The target is an antibiotic biosynthesis monooxygenase from Actinomycetes.

Target sequence: MVLEVALIDVVPGSEDAMAAAYGEARTVITAAEGCRSARMTRGVETPDRFVLLVEWDSVEAHEAFRASEAFGRWRALIGPHFAGPPRVEHFTDV

Starting nanobody, numbered sequentially along the chain: QVQLVESGGGLVQAGGSLRLSCAASGFTGPILFVAWYRQAPGKEREWVAAIVSRNGALRYADSVKGRFTISRDNAKNTVYLQMNSLKPEDTAVYYCNVRAWTSPLESGSYWGQGTQVTVSA

All structures and binding changes here are computed, reflecting how a model judges each variant's interface, and none is measured.

What happens with F33P and R54Y? The binder's Phe33, in CDR1, rests on the target's Pro12 and Ala83, while its Arg54, in CDR2, hydrogen-bonds to the backbone of the target's Phe82. Predicted affinity falls, and the starting design remains the running best. The variant cannot be placed reliably, but proline offers less packing surface and tyrosine lacks arginine's array of hydrogen-bond donors.

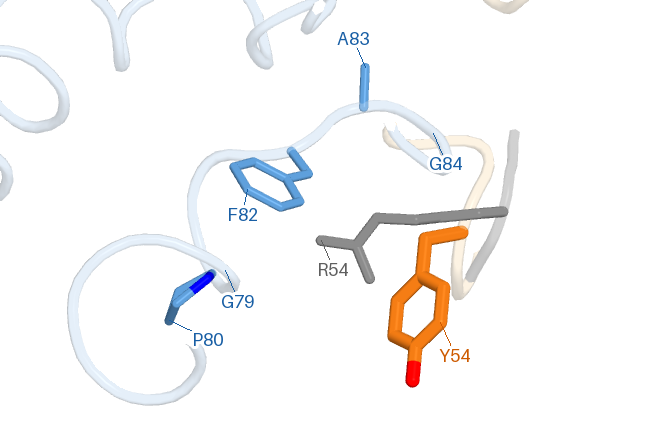
R54Y, overlaid on the earlier pose near target Pro80, Phe82 and Ala83, with the old side chain gray, the new one orange and the target blue. Dashes in these pictures mark polar contacts in a single prediction; the text follows the consensus of the predictions, so the two can differ.

How about F33L with S107D, which replaces a CDR3 serine bonded to the target's Asp9 and Arg49? The calculation disfavors the pair, and it is dropped. The binding mode is uncertain; leucine may cover too little surface, or aspartate may repel Asp9.

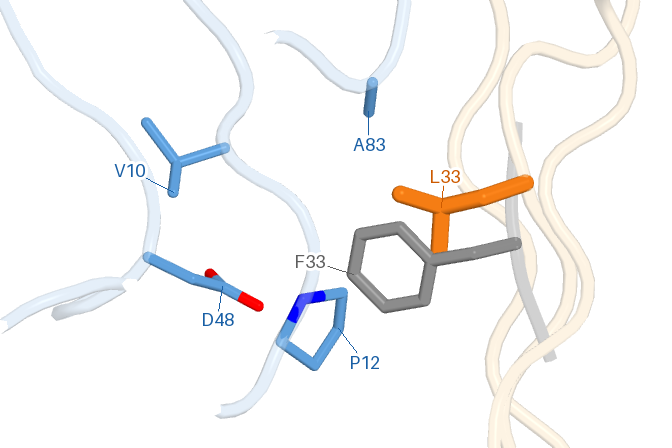
F33L beside target Pro12, Asp48 and Ala83.

Suppose the same phenylalanine changes through F33W, along with G108V at a CDR3 position that grazes the target's Arg49? Predicted affinity rises sharply, making this the running best. Trp33 keeps its contacts with Pro12 and Ala83 and also reaches the target's Asp48. Val108 still only grazes Arg49, and the binder's Arg99 stops packing against Asp9. The broader ring is the likelier contributor, though neither mutation is tested alone.

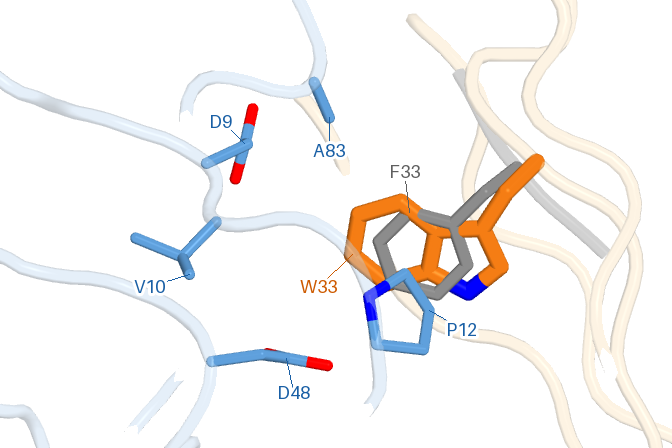
F33W among target Pro12, Asp48 and Ala83.

What if W33R replaces that ring, and P104D changes a CDR3 proline that brushes the target's Arg87? This is expected to hurt badly, so both are discarded. No dependable pose emerges. Each new charge could complement a target residue, but that may not repay the loss of a flat surface against Pro12 and Ala83.

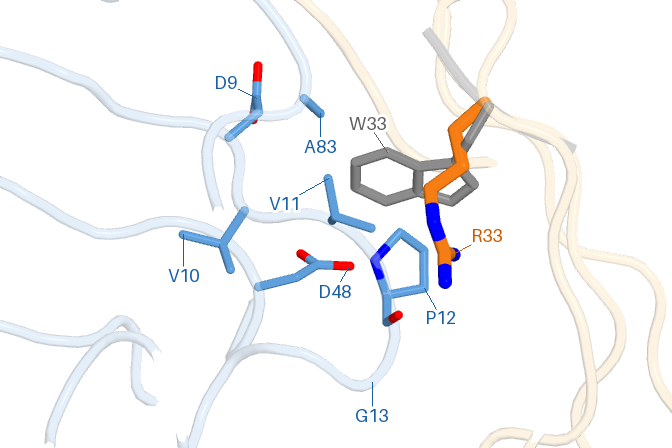
W33R, overlaid on the earlier pose near target Pro12, Asp48 and Ala83.

How do L32K and R54L fare? The binder's Leu32 lies against the target's Asp9 and Ala83, and Arg54 now bonds to the target backbone at both Pro80 and Phe82. The calculation strongly disfavors this step, which is set aside. Its contacts are unresolved, but a leucine side chain cannot donate those hydrogen bonds, and lysine may suit Ala83 poorly.

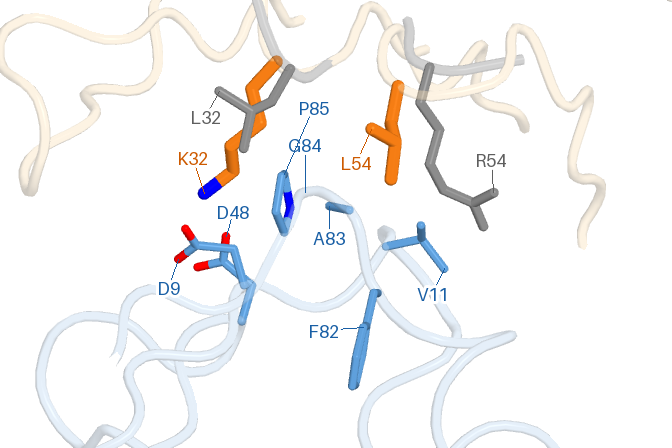
L32K and R54L near target Asp9, Phe82 and Ala83.

In CDR3, Arg99 forms salt bridges with the target's Asp9 and Asp48, despite the like charge of the target's Arg49 nearby. What follows from R99Q plus S107G, at the serine bonded to Asp9 and Arg49? Predicted affinity falls steeply, and neither is kept. The model finds no settled arrangement, plausibly because a charge and a hydroxyl serving the same patch disappear together.

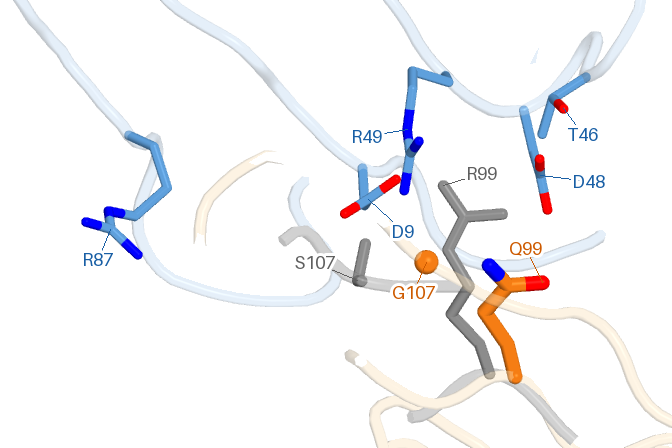
R99Q and S107G by target Asp9, Asp48 and Arg49.

The binder's Val52, in CDR2, sits on the target's Val11, and its Glu106 only skims the target's Arg87. What do V52L and E106T do? They are expected to help, and the running best takes both. Leu52 still meets Val11, while Thr106 has no lasting contact. Leucine may fit the nonpolar spot more snugly, but the contacts do not explain the gain.

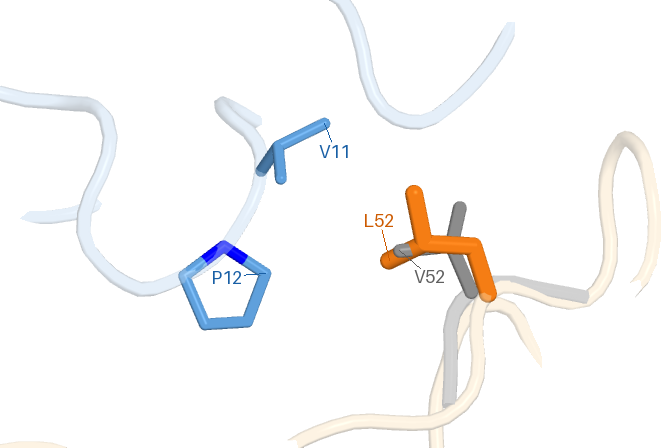
V52L next to target Val11 and Pro12.

What of L32F, at a leucine now touching only the target's Asp9, with R54K, at the arginine bonded to the target's Pro80 and Phe82? Predicted affinity falls a long way, so the running best stands. Yet Phe32 adds contacts with the target's Ala83 and Gly84, and Lys54 bonds to both backbone sites. The contacts give no reason for the loss: touching more residues does not guarantee a better prediction.

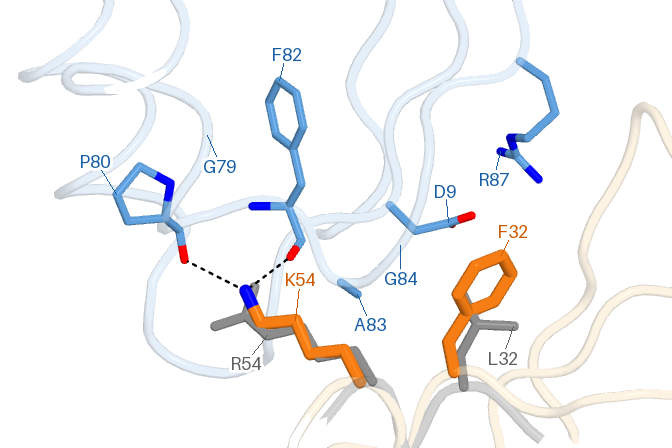
R54K and L32F with target Asp9, Pro80, Phe82, Ala83 and Gly84.

And if L32F is paired instead with S107R, at the serine engaging the target's Asp9 and Arg49? This is strongly disfavored by the calculation and goes no further. The pose is unclear. Arginine could crowd the site or repel Arg49, though Phe32, common to both recent losses, may also be responsible.

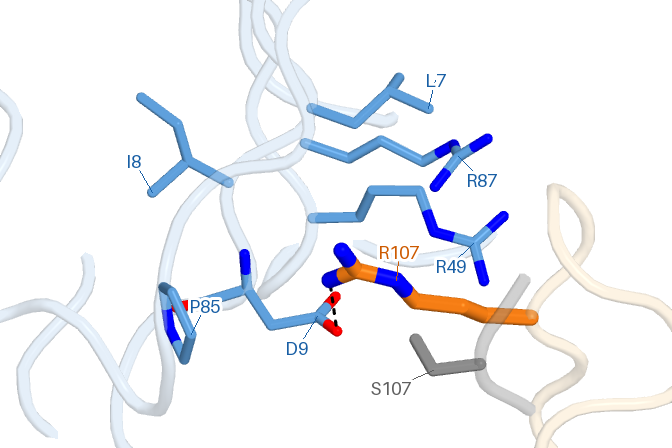
S107R near target Asp9, Arg49 and Arg87.

The binder's Trp101, in CDR3, leans on the target's Arg87. How does W101R do alongside S107Q, another change to that serine? The pair is expected to hurt greatly and is abandoned. With no trustworthy pose, the reasons are tentative: a ring suited to lying against arginine becomes a like charge, and glutamine may be too long for the serine's bonds.

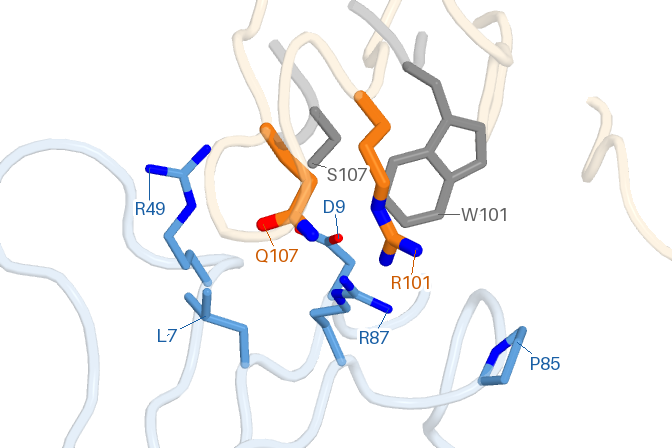
S107Q and W101R around target Asp9, Arg49 and Arg87.

What if S107G, at the same hydrogen-bonding serine, comes with S109T, at a binder position with no regular target contact? Predicted affinity again falls sharply, leaving the running best unchanged. The complex is poorly defined. Since Arg99 is intact this time, suspicion points to the missing hydroxyl or glycine's flexibility, although Thr109 is not cleared.

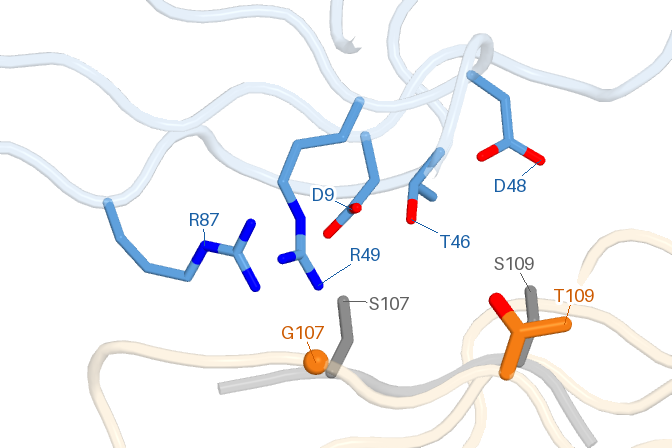
S107G and S109T near target Asp9, Asp48 and Arg49.

Where do R54M and P104Y lead, replacing the arginine bonded to the target backbone and the proline at the fringe of the target's Arg87? The calculation disfavors them, and they are not retained. Tyr104 packs against the target's Arg87 and Glu89, bonds to Arg87 through its own backbone, and bonds to the backbone of the target's Val88. Met54 merely rests on the target's Ala83, so losing the bonds to Pro80 and Phe82 may outweigh those additions.

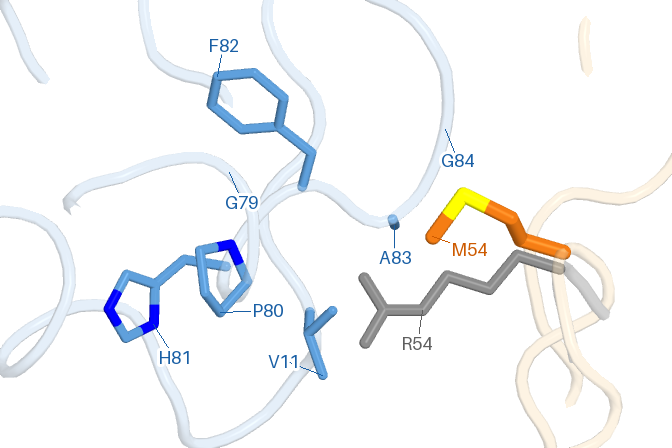
R54M beside target Pro80, Phe82 and Ala83.

The binder's Leu52 covers the target's Val11, and its Leu105, in CDR3, lies along the target's Arg87. What comes of L52A and L105E? They are expected to hurt severely, so both leucines stay. No convincing placement is found. Alanine may leave a gap at Val11, and any attraction between glutamate and Arg87 could be offset by the target's nearby Glu89.

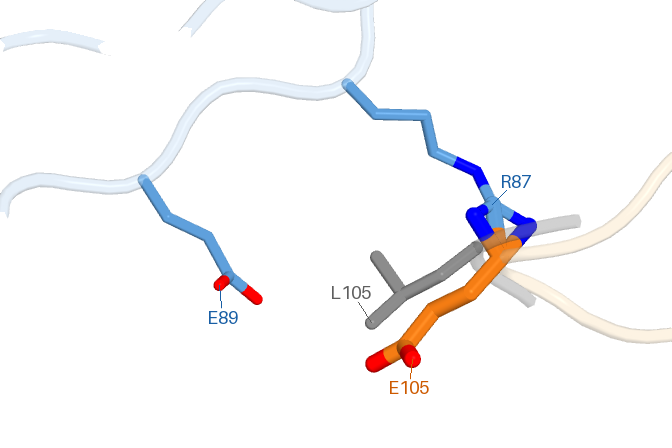
L105E near target Arg87 and Glu89.

How about L105R at that contact with Arg87, together with S107T at the serine bonded to Asp9 and Arg49? Predicted affinity rises, and this becomes the running best. Arg105 packs on the target's Arg87 despite their like charges and adds a hydrogen bond from its own backbone. Thr107 keeps the serine's bonds and also packs on Asp9, probably through its extra methyl group. Elsewhere, Leu32 regains the target's Ala83 and Trp101 reaches the target's Pro85.

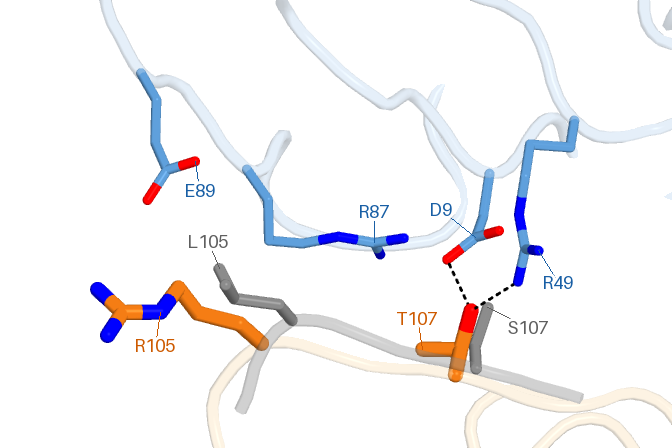
S107T and L105R with target Asp9, Arg49, Arg87 and Glu89.

What happens when R105I replaces the new partner of Arg87 and T107S restores serine opposite Asp9 and Arg49? The step is disfavored by the calculation and is not adopted. Ile105 preserves both the packing and the backbone bond. Ser107 gains a bond to the target's Arg87 but no longer packs on Asp9, and Trp101 loses Pro85. Looser packing may be the cause.

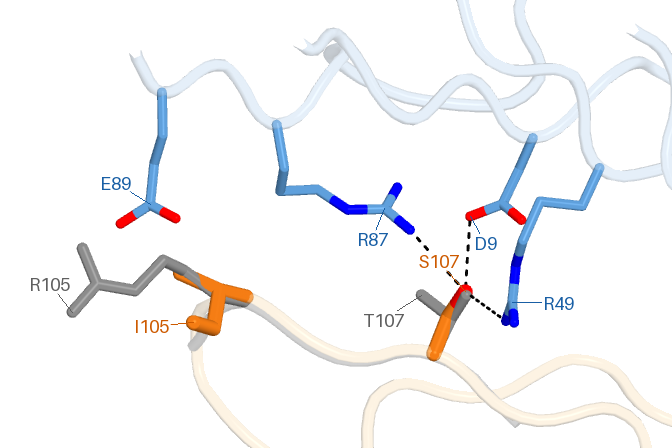
T107S and R105I by target Asp9, Arg49 and Arg87.

What about R54K with R99N, changing the binder arginines that hold the target's Pro80 and Phe82 backbone and its acidic Asp9 and Asp48? Predicted affinity falls heavily, and both arginines remain. The pose cannot be trusted, but short, neutral asparagine cannot form salt bridges, and Lys54 already featured in one large loss.

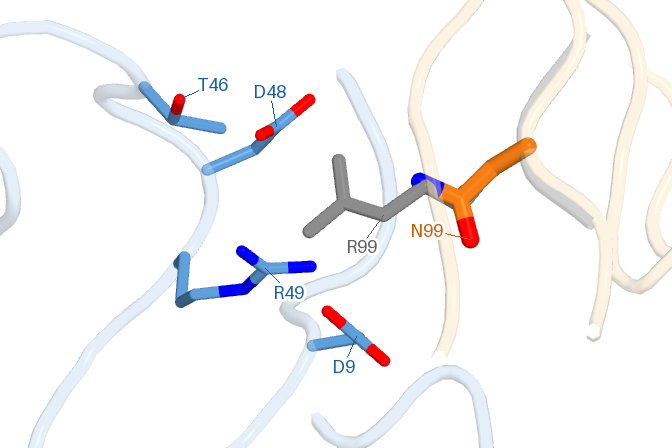
R99N, overlaid on the earlier pose near target Asp9, Asp48 and Arg49.

How does R105G, at the residue lying on Arg87, fare with T107S, at the one engaging Asp9 and Arg49? This is expected to hurt, and the running best holds. Gly105 keeps the backbone bond but loses the packing. Ser107 no longer packs on the target's Asp9 and holds the target's Arg49 only through its own backbone. Both reversions to serine lose ground, suggesting threonine matters, though Arg105 is removed each time too.

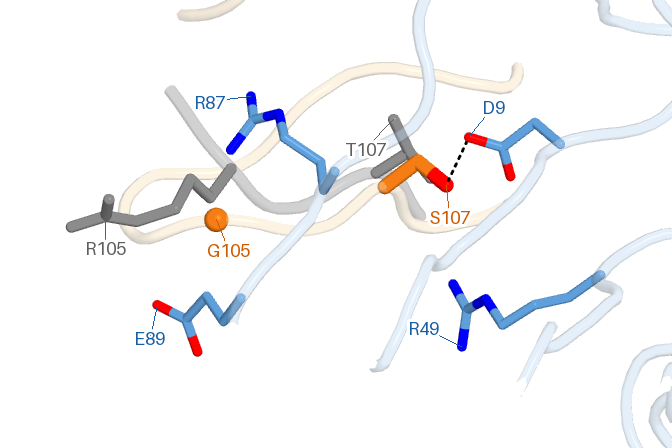
T107S and R105G near target Asp9, Arg49 and Arg87.

The best design overall carries F33W, V52L, L105R, E106T, S107T and G108V. Its interface is confidently modelled, and its predicted affinity is far above the start's.

Final sequence: QVQLVESGGGLVQAGGSLRLSCAASGFTGPILWVAWYRQAPGKEREWVAAILSRNGALRYADSVKGRFTISRDNAKNTVYLQMNSLKPEDTAVYYCNVRAWTSPRTTVSYWGQGTQVTVSA

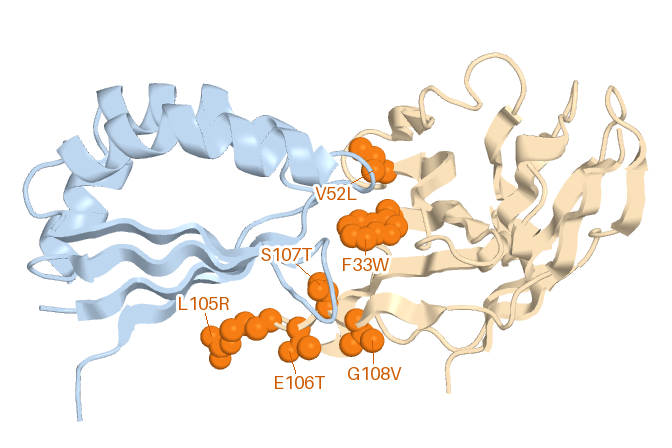
The final complex, with the target pale blue, the binder pale orange and side chains that differ from the start as orange spheres.

Against this target, the predictions favor broad nonpolar cover over its Val11, Pro12 and Ala83, supplied by the binder's Trp33 and Leu52 with support from Leu32, Trp47, Ala50 and Arg59. They favor arginine at binder position 54 for the backbone of the target's Pro80 and Phe82, and at 99 for its Asp9 and Asp48. Position 107 does best with a small hydroxyl side chain, apparently threonine, bridging Asp9 and Arg49, while Trp101 and Arg105 lie against the target's Arg87.

Because mutations come in pairs, individual blame is uncertain. Still, the predictions argue against shrinking the side chains at 33 or 52, replacing Leu32, Arg54, Arg99 or Trp101 with the residues tried, putting an acid at 105, or giving 107 glycine, a charge or a long side chain.